Interviewer: A tryptophan on a strand marks this site on the target, an oxidoreductase from Actinomycetes.

The target sequence is: MGLFDALRRRKGKGAPKRGKPGTLRGVSPADLDHLDRWAATHRGVEAYVEPRTTVTDTTVVLVAHDGEWTRRRIGSLETAQKFGRKRSIPVYEVAKTGYPKRMRQYTERQRLLRKKAQRERDTKPD

The starting 63-residue minibinder is: QNYSEETVLNAMYTQRPAILEALGLGGITEEELEDMSDAELLRLYRRNRRRFERFFEEFFGRQ

Computed backbone of the complex, before any changes:
């Protein structure tokens, strides 16, 4: 139920602050902090870098052992590689390797669970 | 270029705002795309194959 997104004062709930001078293409301390915390709290994390294009920014997807993932801007491939080296996380480029199979499996599993829960509510009206 | 189904599906999902802005796809919303099954996403890709391939050439073609 997303009824409260507009009322949560988005600024206080992970709304990104504008980057400090020297931050490029939307990379912020908050983005890096999120990636760091996420990597520290999940097992078997690998990083998959999505390239910058005319219409997209460089992003990194961290994928855990079970396929759960998170995605944030990272600024450049170099920054992602530094992020991974500091944390002993292998870093892959999506353009070279594609995404890991477990990522799609996780996403589809979550979609199916949402639909099952919705059907159960719909077929058991109070 | 020939991309694996998993790679296409994941890229369609992670890049959905940019894809919808660049390709339009008949007014499909981010929420609608997010809710599509693998089969539905692949059908959308096949119906718009040339447009998706042009979009993804830049995304996957960098070395």

How do they meet?

Designer: The binder's first helix lies against that tryptophan, W69, and the target's Y99 and R104. Its fourth helix meets the target loop running from P51 to V55. Structures and outcomes alike are computed predictions, not measurements.

Interviewer: Each round starts from the best design so far and is compared with it. Is T14Y/E58H better, worse or the same?

Designer: About the same in predicted binding, so it is not kept. In helix 1, Y14 trades threonine's hydrogen bonds to target E50 and Y99 for bonds to T107 and the backbone of M103 and R104. In helix 4, H58 loses glutamate's hold on target T53 and T54, and the binder shifts. A gain may be offsetting a loss.

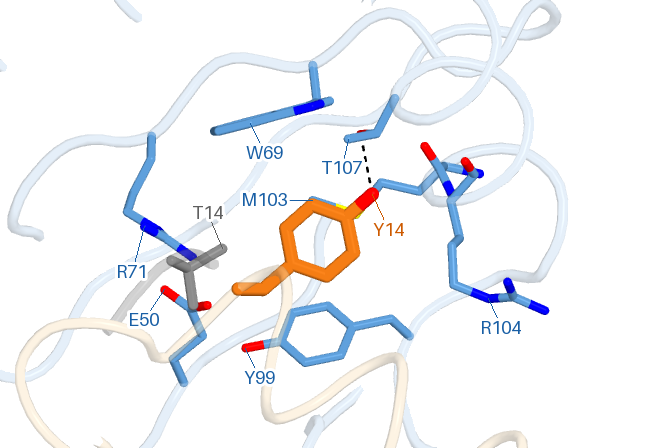
T14Y, with the old side chain gray, the new one orange and target residues including W69, Y99 and M103 blue. In every panel, a dashed line is a polar contact in that particular model; a bond that most other predictions lack is treated as absent in the text.

Interviewer: What does N10F do to affinity?

Designer: It reduces predicted affinity. N10, in helix 1, rests against target Y99 and R104. A phenyl ring may be too bulky there, but the variant cannot be placed reliably.

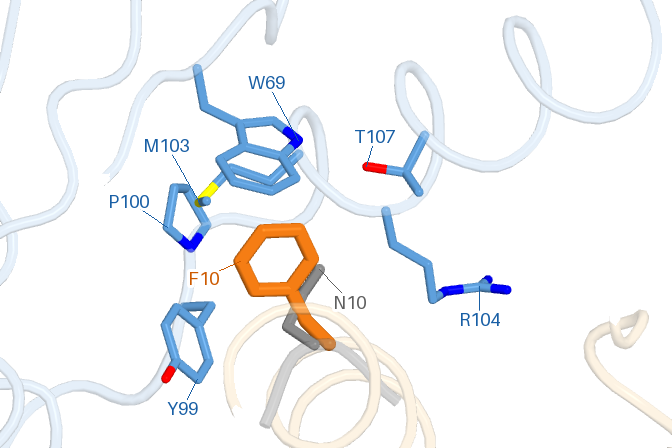
N10F beside target W69, Y99 and R104.

Interviewer: How would you tag E58K: better, worse or tie?

Designer: Worse, as modelled. Glutamate accepts hydrogen bonds from the side chain and backbone of target T54. Lysine cannot accept them and finds no lasting contact, while binder F55 loses touch with target V55.

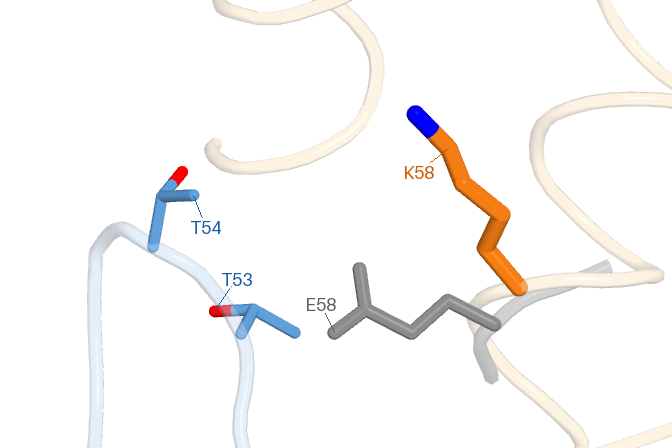
E58K beside target T53 and T54.

Interviewer: How does A18G/D35E affect recognition of the target?

Designer: Predicted recognition suffers. In helix 2, glycine removes alanine's light contact with target V55 and T56. In helix 3, the longer acid loses the salt bridge to target R114 and only grazes R111. Either replacement could be responsible.

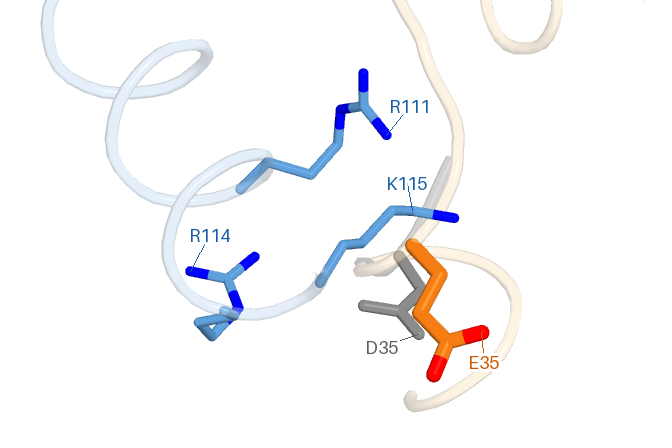
D35E with target R111, R114 and K115.

Interviewer: Does E58D/F60Y improve affinity?

Designer: No, predicted affinity drops, and the binder's placement becomes uncertain. Aspartate may be too short to reach target T54, while tyrosine adds a polar hydroxyl to a helix 4 ring that lies against target V94.

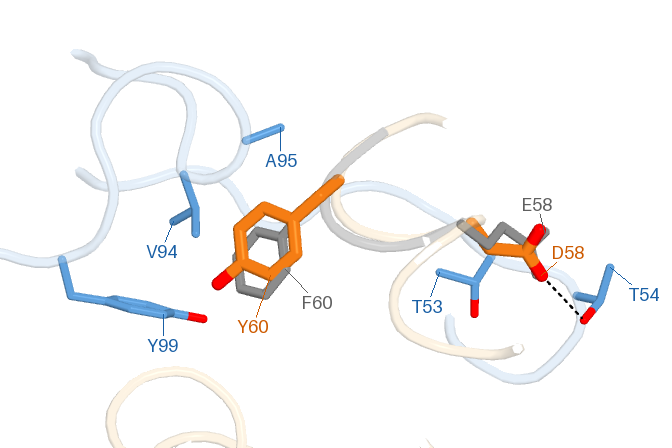
E58D/F60Y with target T53, T54 and V94.

Interviewer: Is N10W/R62M better, worse or the same?

Designer: Far worse in the prediction, with no dependable arrangement to inspect. Another large ring at position 10 may crowd target Y99 and R104. The binder's loop residue R62 only brushes target A95, though its replacement may contribute.

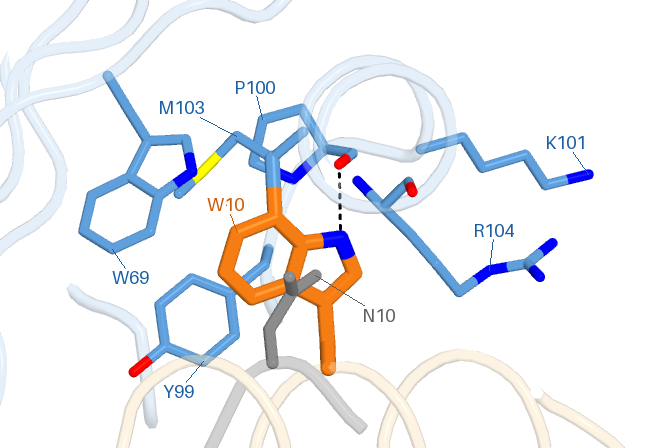
N10W among target W69, Y99 and R104.

Interviewer: What happens to affinity with L41E/E58L?

Designer: Computed affinity falls sharply. L41, in helix 4, hardly reaches target R104, so a charge there might instead disturb the binder's own packing. Leucine at 58 lacks the oxygens that bond to target T54. The complex is too uncertain to confirm either idea.

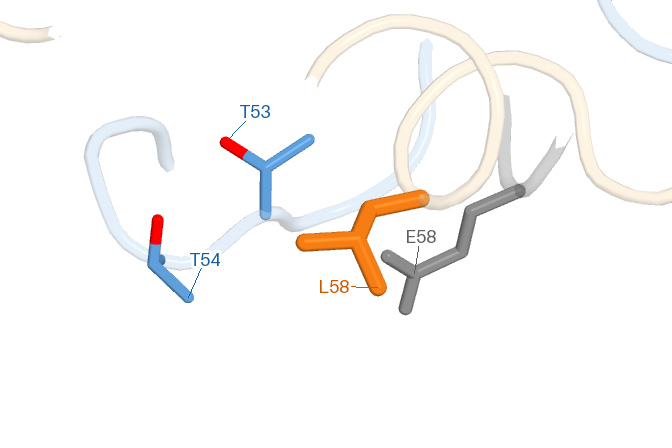
E58L near target T53 and T54.

Interviewer: Better, worse or tie for M36E/R62M?

Designer: Worse, by prediction. Both positions lie in binder loops, with M36 skimming target R104 and R111, and R62 skimming target A95. Such faint contacts do not explain the loss, and the variant has no reliable placement.

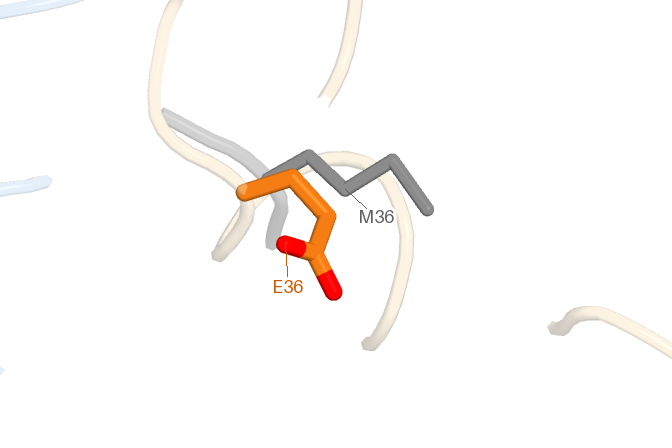
M36E, with no target residue close enough to draw.

Interviewer: What is the effect of S37Y/D38Y on recognition?

Designer: Modelled recognition suffers. The loop residue S37 grazes target E108 and R111. D38, in helix 4, forms a salt bridge with target R104 despite the like charge of nearby E108. Losing that bridge or adding bulk could hurt, but the new contacts are unresolved.

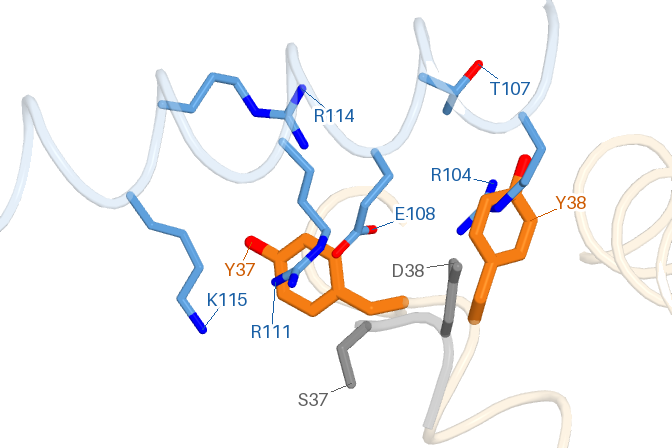
S37Y/D38Y laid onto the earlier design's pose, with target R104, E108 and R111.

Interviewer: Does E58L alone improve affinity?

Designer: No, affinity is expected to drop. Leucine still leans on target T53, but the hydrogen bonds to T54 disappear, and binder F59 loses its contact with target T53. Nonpolar contact seems a poor substitute for those bonds.

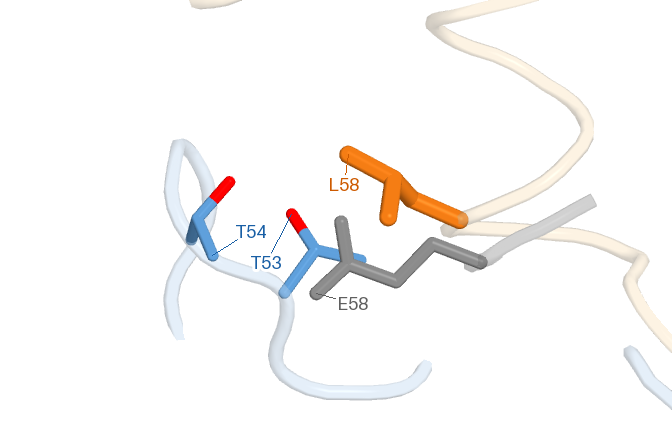
E58L beside target T53 and T54.

Interviewer: Is F59K better, worse or the same?

Designer: Far worse for predicted binding. This helix 4 ring nestles against target E50, P51 and T53. Lysine could in principle pair with target E50, yet no convincing complex emerges, which suggests that the broad nonpolar surface matters more.

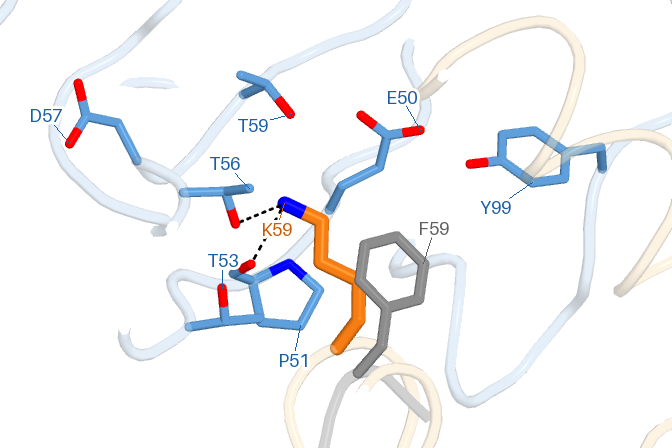
F59K with target E50, P51 and T53.

Interviewer: What does Q15Y/E58R do to affinity?

Designer: It greatly reduces predicted affinity and leaves the docking unclear. Q15, in the loop after helix 1, hydrogen-bonds to target E50. Tyrosine may not fit that geometry, and arginine cannot stand in for glutamate as an acceptor at target T54.

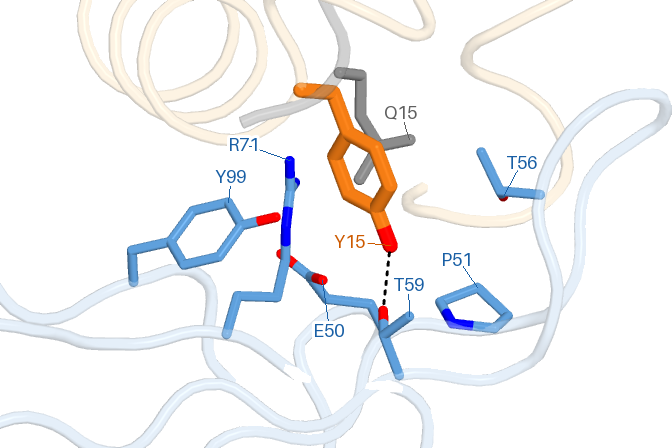
Q15Y near target E50, R71 and Y99.

Interviewer: Which tag fits E6D/T7D: better, worse or tie?

Designer: Better, as computed, so this replaces the starting sequence as the best design so far. In helix 1, D6 gives up glutamate's contact with target K101. D7 hydrogen-bonds to the backbone of target Y99, where threonine only brushes G98 and Y99. That bond may help, but neither replacement is tested alone.

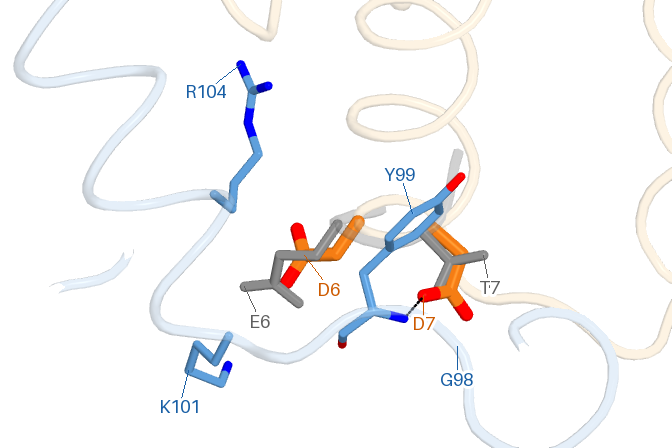
E6D/T7D with target G98, Y99, K101 and R104.

Interviewer: How does T14W affect recognition?

Designer: Predicted recognition improves greatly, and W14 is carried forward with D6 and D7. Threonine's hydrogen bonds to target E50 and Y99 go, but the indole lies against W69, Y99, M103, R104 and T107, and the backbone bond to R71 remains. Filling this aromatic and aliphatic pocket probably explains the gain.

The neighbours adjust too. Binder N10 gains a hydrogen bond to target R104 and binder Q15 one to target Y99, while binder D7 loses its bond.

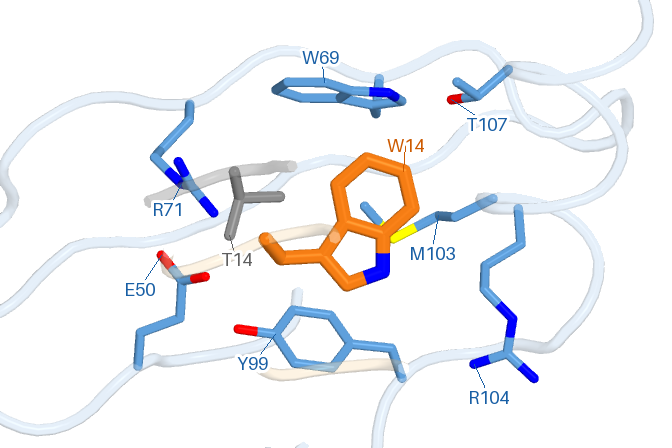
T14W among target W69, Y99, M103, R104 and T107.

Interviewer: Does Q15R/R16P improve affinity?

Designer: No, modelled affinity drops steeply. Arginine loses glutamine's bonds to target E50 and Y99. Proline, replacing a helix 2 residue with no stable partner, just grazes target T56 and may constrain the backbone. The binder shifts, pulling its W14 away from target W69, M103 and R104.

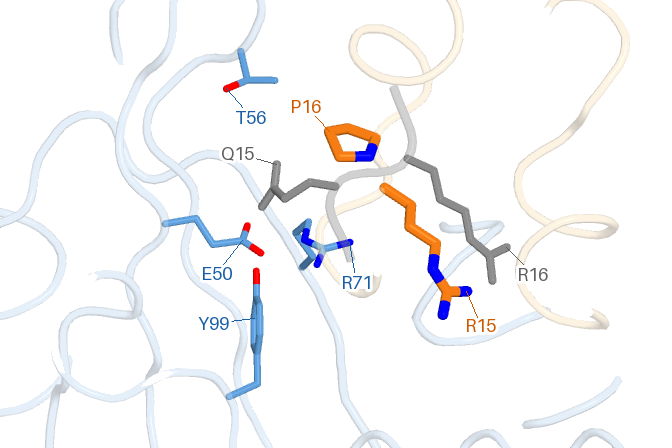
Q15R/R16P with target E50, T56, R71 and Y99.

Interviewer: Is E21R/E58Y better, worse or the same?

Designer: Far worse in the prediction, with no trustworthy placement. E21, in helix 2, sits against target V55, and arginine reverses its charge. Tyrosine at 58 probably cannot reproduce the bonds to target T54. The two effects cannot be separated.

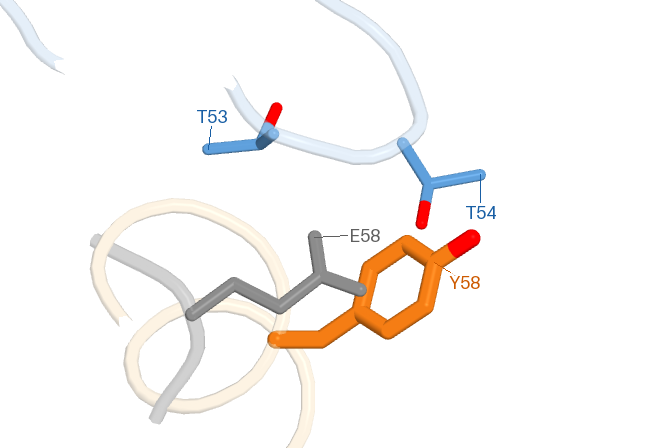
E58Y laid onto the earlier design's pose, beside target T53 and T54.

Interviewer: What does W14L do to affinity?

Designer: It reduces predicted affinity by a wide margin. Leucine still touches target W69, Y99 and M103 and keeps the backbone bond to R71, but no longer reaches R104 or T107. The binder shifts, and its N10 and Q15 lose their bonds to target R104 and Y99. Hydrophobicity without reach seems insufficient.

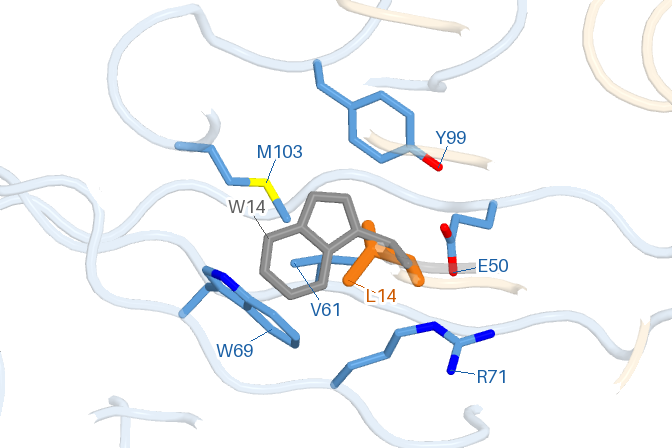
W14L, with the old binder laid onto the new pose, near target W69, R71, Y99 and M103.

Interviewer: Better, worse or tie for P17G?

Designer: Far worse, as modelled. P17, in helix 2, only skims target V55, and glycine makes no lasting contact. Binder D38 gains a salt bridge to target R104, but binder N10 and R54 lose hydrogen bonds to target R104 and T54. Proline's rigidity may hold the helices in position, since its own contact hardly explains the loss.

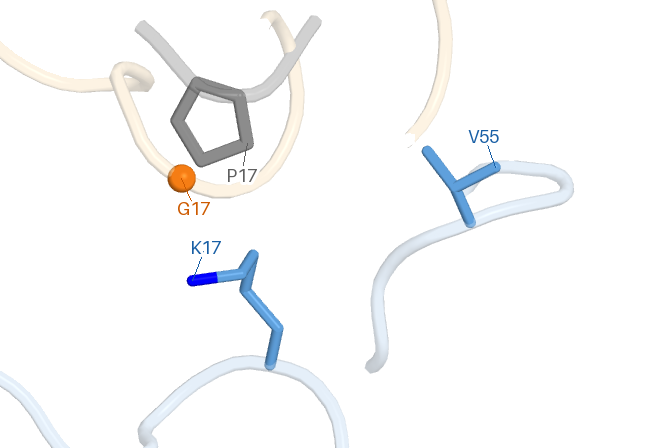
P17G with target K17 and V55.

Interviewer: Which design is best overall?

Designer: E6D/T7D/W14 describes its changed positions, or E6D/T7D/T14W as replacements from the start. It is predicted to bind far better than the starting design, with a confidently modelled interface. Its sequence is: QNYSEDDVLNAMYWQRPAILEALGLGGITEEELEDMSDAELLRLYRRNRRRFERFFEEFFGRQ

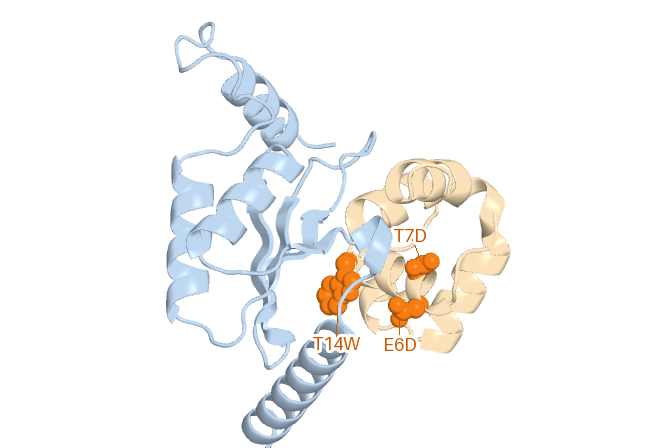
The final complex, with the target pale blue, the binder pale orange and the E6D/T7D/T14W side chains as orange spheres.

Interviewer: What does this target want from a binder?

Designer: The predictions favor a large aromatic at binder position 14, with tryptophan spanning the target pocket from W69 to T107. Around it they favor modest polar side chains: N10 bonding to target R104, and Q15 to target E50 and Y99. Aspartates at 6 and 7 help as a pair, and in the final complex D6 forms a salt bridge with target R104.

At the target loop, they favor glutamate at binder position 58 to bond with target T54, and phenylalanine at 59 to cover target P51, T53 and V94. Proline at 17 seems to support the binder's shape. They argue against bulky rings at 10, leucine at 14, glycine at 17, lysine at 59, and giving up the glutamate at 58.